A minibinder against a short-chain dehydrogenase

The target is a short-chain dehydrogenase from the Terrabacteria group. Its site consists of a strand available for backbone pairing, flanked by helices and loops bearing hydrophobic and acidic patches.

Target sequence: MDTPPGHWRKIIEINLDGAANVTRSTLPVMISSGGGSIINNASINGIVGMPGADAYTASKGGLVALTRVWAVDYGRKNVRVNCICPGSIRTPMMAGAISTPEAEAHFSGNLLGRMGTSEEIANIALFFASDESSYLTGVILPADGGWTAQ

Starting binder: GDLARRDATASFTINSPFLGGEDAYYVVVSYRDGEVRVPYNVPNTPENRRELRILRRAARRRERRSRNPRTARMYRVVRRAVEAILDELEAQA

Structure prediction before any mutation:
């Protein structure tokens, strides 16, 4: 177990408990309003492993599991529940981590040969939020440039 | 429904894709009656405000391009919800 206990709890509380708490608070309103769409943002590390990321992986794997069970429990109440699993996304926070050619190559080691963008992930979330995805529930969707397909 | 009173509520979480990440976003939207106030966890950082601006821009584009009025309204509700969160964060920055 690489993650210190205090840091482990913090990651679980933010990434997993936080999503569950928001969902618990939102569901009664969604159901009384005639339904809705829940989009969980997990990670490919919730479906494939990464070295040294036990707490993060646990939190994102939990979101993957909760996506399925919430889709089962609330589908008949017209609530769709889907999950995006992003791969490596180029954000300002990643700038330090990708400052060398080796790091850039590592994070670009997918089938598209590049990191994704925040806008690419936002577009998927918006698709799931609208009636354009009205028949999709329980979906676990890698958005990873093909990383998990190889 | 037929009267648009049965508009769907959208709720989603946007998490930072940072390795070992601690930061999480929760964005909850309601299409009905314009307001559902639910907890969200968006740390007030320049990076997270930038991510919300990207989401707002993408939602605005989809709102403008949607030929279906119901779909356009769904994107408008998402845009307004993200704007409200962003306005709160910018006022505190």

Initially, the binder's first strand pairs with target Ile39, its second lies against target Val22 and Thr26, and its second and third helices gather around target Leu126. Each candidate is made from, and compared with, the best design so far, called the incumbent. All structures and binding effects here come from computation, not measurement.

1. F18W with A59H gives a far poorer predicted binder. Binder Phe18 has no steady partner beforehand, while Ala59 rests on target Leu126. Histidine may crowd that leucine, but the candidate cannot be placed reliably, and neither mutation can be singled out.

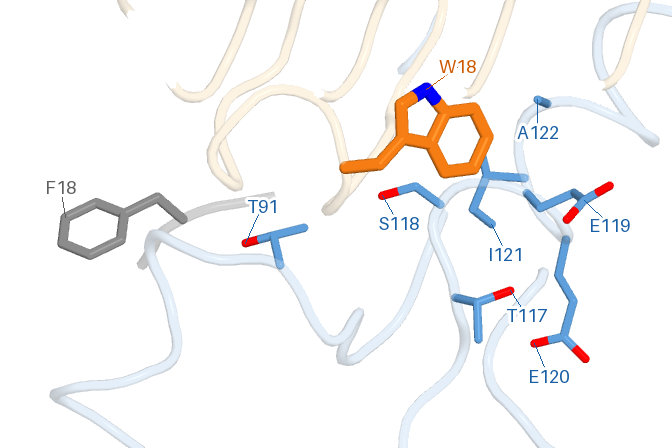
F18W overlaid on the earlier pose, with the old side chain gray, the new one orange, and target residues including Ser118 and Ala122 blue. Only one of the repeated predictions is pictured each time, with dashes for its possible hydrogen bonds; the text follows the consensus of the predictions, so the two can differ.

2. I54K with Y75F greatly underperforms in silico. In the incumbent, Ile54 lies against target Ser118 and Glu119, and Tyr75 hydrogen-bonds to target Ser130 and Glu132. No dependable pose emerges; either the added charge or the missing hydroxyl could be responsible.

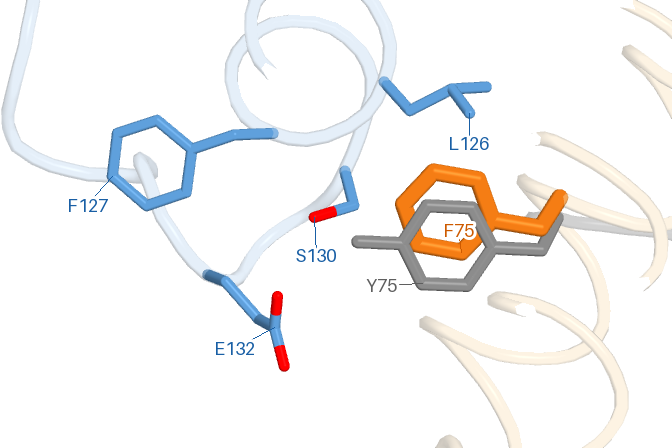
Y75F overlaid on the earlier pose, beside target Leu126, Ser130 and Glu132.

3. T13V leaves predicted binding about the same. Both residues pair this first-strand position with target Ile39 through the backbone, an interaction that needs no side-chain hydroxyl. The starting design remains the incumbent.

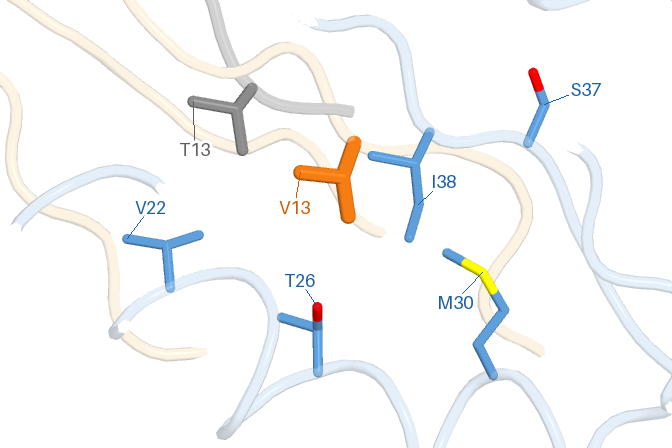
T13V near target Thr26 and Ser37, with the old binder overlaid on the new pose.

4. I14V with R70E performs much like the incumbent in silico and is not kept. Binder Val14 gains a glancing contact with target Asn41, while position 70 loses one with target Asp131. Both seem too marginal to matter here.

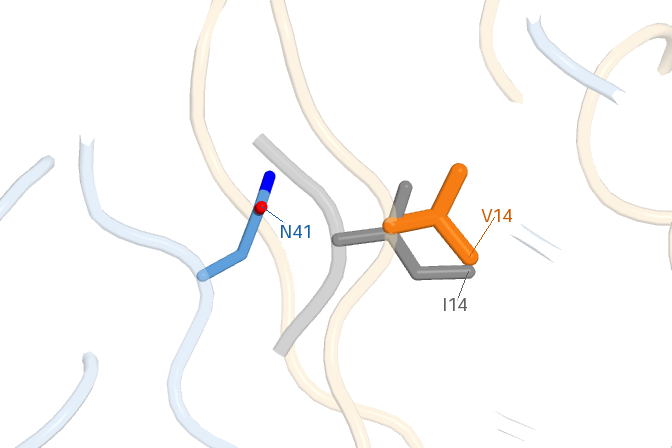
I14V beside target Asn41.

5. V28G with V29A is predicted to stabilize the complex and becomes the incumbent. On the binder's second strand, position 28 gives up its contact with target Thr26, and position 29 has no steady partner in either form. Pro39, on the binder's third strand, now meets Thr26, suggesting that the smaller side chains let the sheet settle differently.

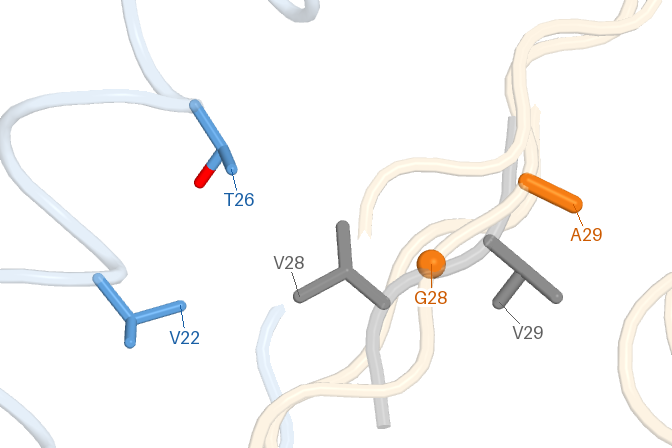
V28G and V29A near target Val22 and Thr26.

6. S30V with P39F yields a better predicted binder, and both are carried forward. Binder Val30 reaches target Val29, which serine did not engage, and Phe39 takes over from proline against target Thr26. Fuller nonpolar coverage of this helix is a plausible cause, though each mutation's share is unknown.

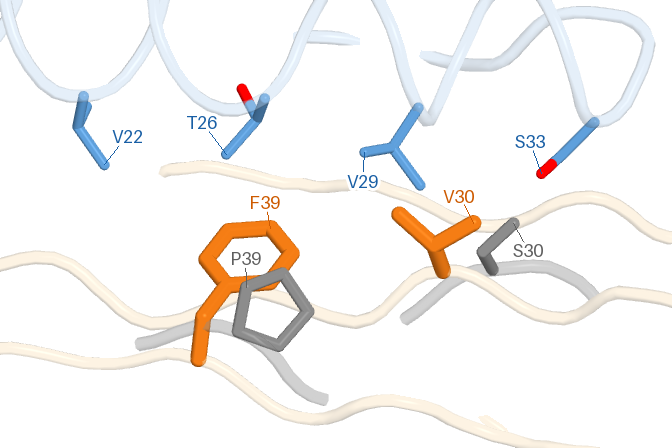
P39F and S30V with target Val22, Thr26, Val29 and Ser33.

7. Y26F with E47Y makes little predicted difference and is set aside. The binder's ring at position 26 meets target Val22 with or without its hydroxyl. Tyr47 reaches target Thr91 and Met93, where glutamate had no steady contact, but binder Arg32 loses its hydrogen bond to target Ser32, perhaps offsetting the gain.

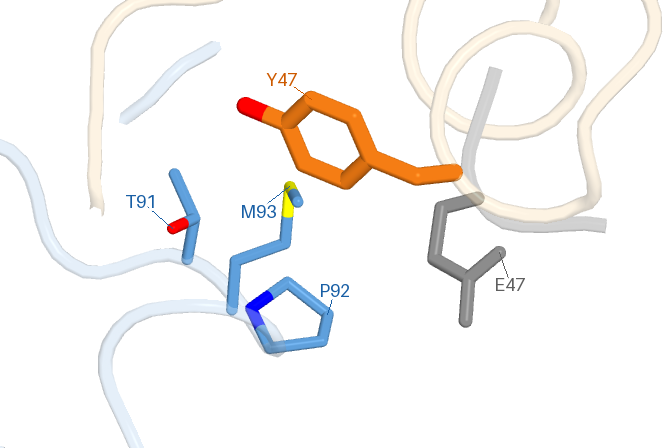
E47Y beside target Thr91, Pro92 and Met93.

8. E51S with L55T is predicted to destabilize the complex. On the binder's second helix, Ser51 loses glutamate's hydrogen bond to target Ser118, and Thr55 only grazes target Leu126, where leucine sat firmly. Both replacements may be too short. Binder Arg32 also lets go of target Ser32 and Ser33.

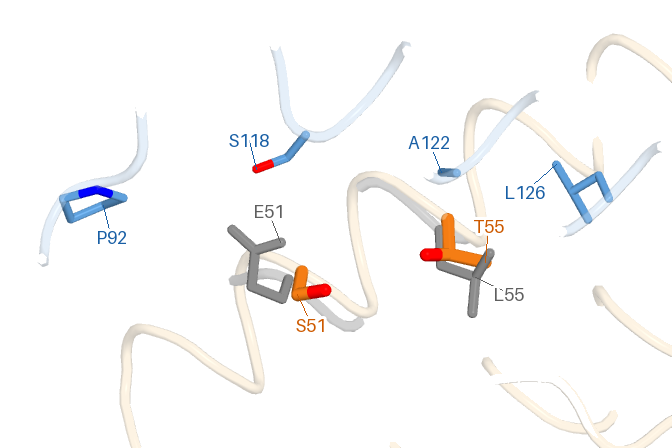
L55T and E51S with target Ser118, Ala122 and Leu126.

9. R32F with A59K underperforms by a wide margin in silico. Phenylalanine cannot reproduce an arginine side chain's hydrogen bonding, which links binder position 32 to target Ser32, and lysine may not fit where Ala59 meets target Leu126. Without a trustworthy pose, both explanations remain conjecture.

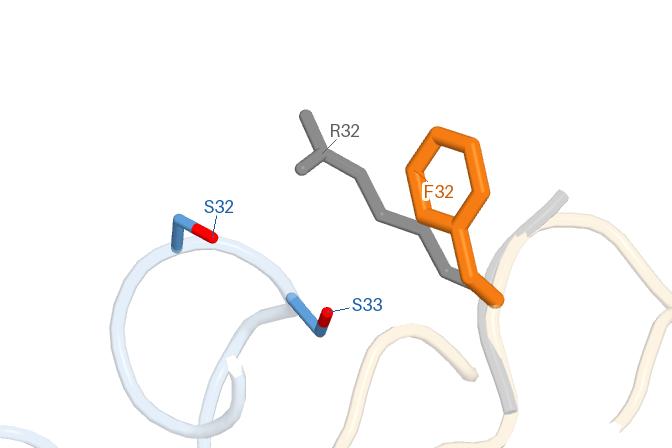
R32F overlaid on the earlier pose, near target Ser32 and Ser33.

10. R62K with T71I is roughly neutral in silico and is not retained. The binder loses Arg62's salt bridge to target Glu132 and Thr71's hydrogen bond to target Asp131, though both replacements stay against the surface. New contacts, from binder Asn15 to target Asn41 and binder Arg70 to Asp131, may compensate.

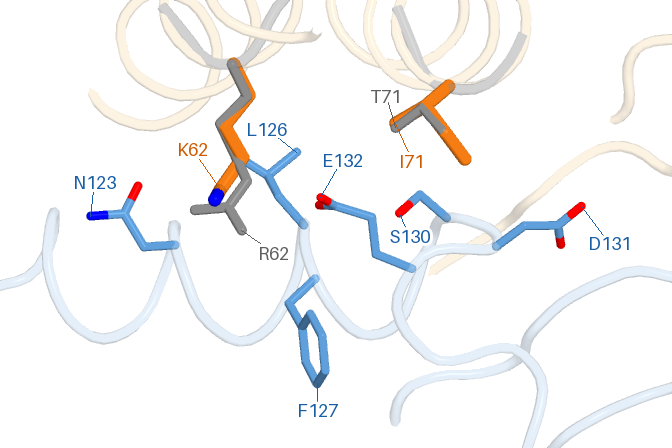
R62K and T71I with target Asn123, Leu126, Asp131 and Glu132.

11. F12H produces a poorer predicted binder. Binder Phe12 brushes target Ser37, Ile39 and Ala129, whereas histidine brushes only Ile39. Farther away, binder Glu51 loses its bond to target Ser118. These light local contacts explain little, but a more polar ring may disturb how the binder sits.

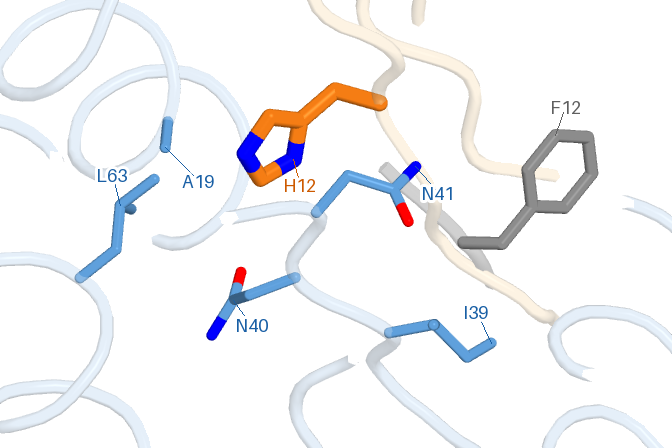
F12H near target Ile39 and Asn41, with the old binder overlaid on the new pose.

12. With I54F, the candidate underperforms in silico. The ring keeps contact with target Glu119 but shifts from Ser118 to Ala122. Binder Arg61 and Arg62 lose their salt bridges to target Glu119 and Glu132, and binder Ala59 leaves target Leu126. Although Arg62 gains a hydrogen bond to target Asn123, the extra bulk appears to displace the second helix.

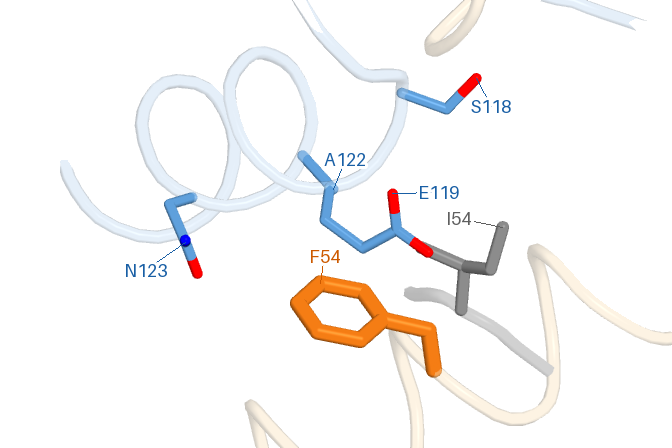
I54F among target Ser118, Glu119, Ala122 and Asn123.

13. E51Q leaves predicted stability essentially unchanged, and the incumbent stands. Glutamine preserves the hydrogen bond to target Ser118, suggesting that reach and polarity matter more here than charge.

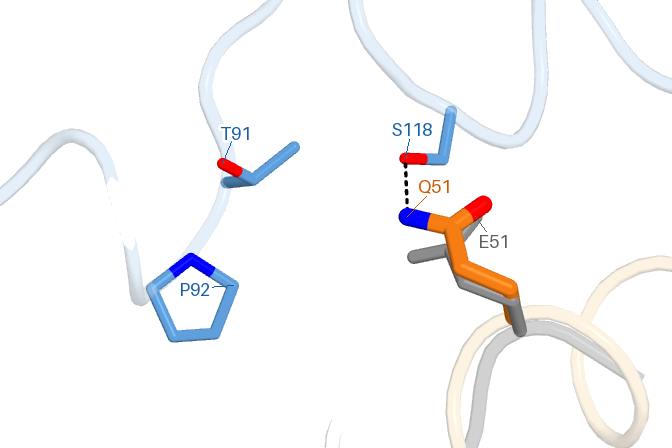
E51Q with target Thr91, Pro92 and Ser118.

14. N15Y with I54Q is predicted to destabilize the complex severely. Binder Asn15 touches target Ala19 and hydrogen-bonds to target Asn40; tyrosine instead bonds to target Ile14 and Asn41 through interactions involving backbone atoms. Gln54 only skims target Ser118 and Glu119, which isoleucine covered. Either a rearranged strand or a loosened helix could account for the loss.

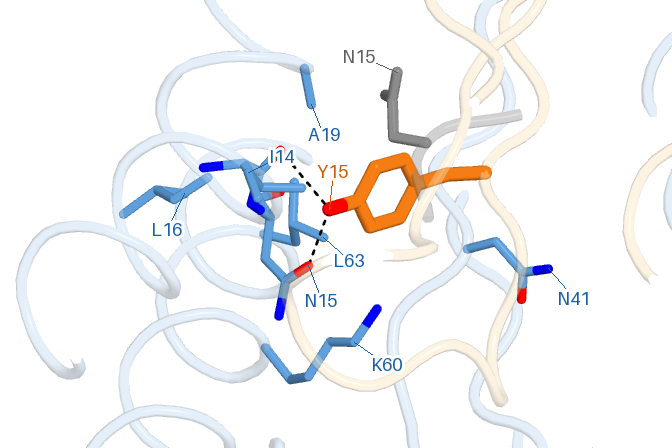
N15Y near target Ile14, Ala19 and Asn41.

15. T13V, tried again on the current incumbent, gives a better predicted binder and is adopted. Here binder Thr13 scarcely reaches target Ile39, whereas Val13 pairs with the backbones of target Ser37 and Ile39 and rests against Thr26. Binder Ala24 and Arg62 gain contacts with target Gly18 and Asn123, respectively, while binder Arg32 loses its bond to target Ser32. Since this mutation is neutral in candidate 3, its benefit may depend on the intervening changes to the sheet.

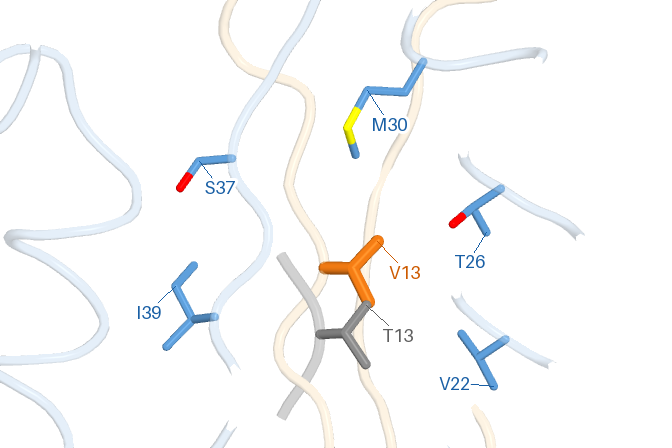
T13V with target Thr26, Met30, Ser37 and Ile39.

16. F12V with R70E is a much poorer predicted binder. Binder Val12 settles against target Ala129, which phenylalanine only brushed, but Glu70 replaces a salt bridge to target Asp131 with a like charge. Contacts with target Gly18 and Pro92 and a bond to Asn123 also disappear. Candidate 4 has no such bridge to lose, which may explain its tolerance of R70E, although removing the ring at position 12 could equally be at fault.

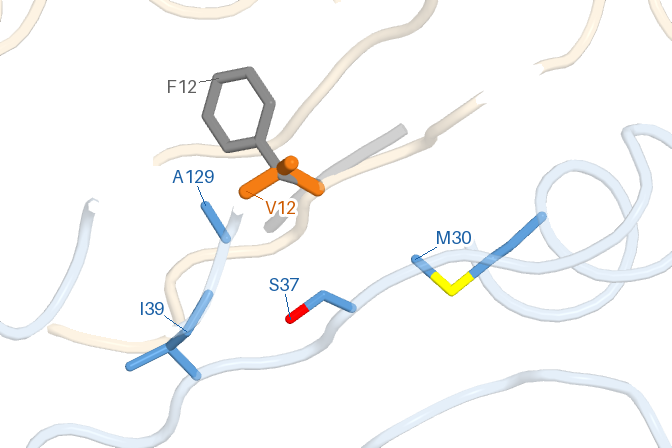
F12V with target Met30, Ser37, Ile39 and Ala129.

Candidate 15 is the best design overall. It carries T13V, V28G, V29A, S30V and P39F, and is a far better predicted binder than the starting design.

Final binder: GDLARRDATASFVINSPFLGGEDAYYVGAVYRDGEVRVFYNVPNTPENRRELRILRRAARRRERRSRNPRTARMYRVVRRAVEAILDELEAQA

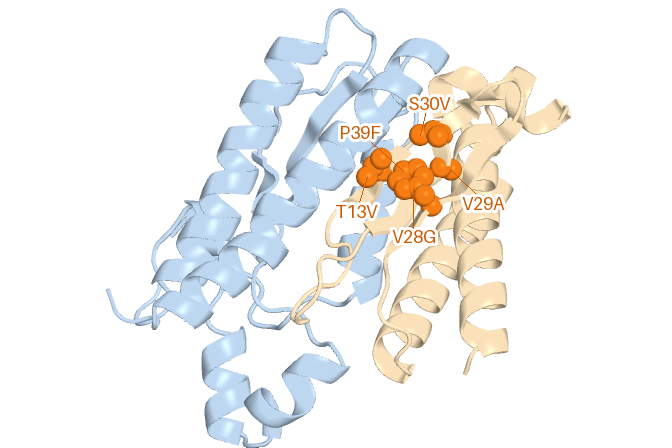
The final complex, with the target pale blue, the binder pale orange and the side chains that differ from the start as orange spheres.

The predictions favor a binder whose residues 11 to 15 pair with the backbone of target Ser37, Ile39 and Asn41, and whose sheet presents a nonpolar face to target Thr26 and Val29. Binder Val13, Val30 and Phe39 supply that face, alongside small residues at 28 and 29. On the helical side, they favor retaining binder Leu55, Ala59 and Tyr75 around target Leu126, isoleucine at 54, and glutamate or glutamine at 51 to reach target Ser118. Binder Arg62 and Arg70 complement target Glu132 and Asp131, although the Arg62 bridge appears replaceable.

The clearest changes to avoid in the binder are histidine at 12 and phenylalanine at 54. Large residues at 59, polar ones at 54, shortened ones at 51 and 55, and charge reversal at a bridging Arg70 also look unfavorable, but that evidence comes only from paired mutations.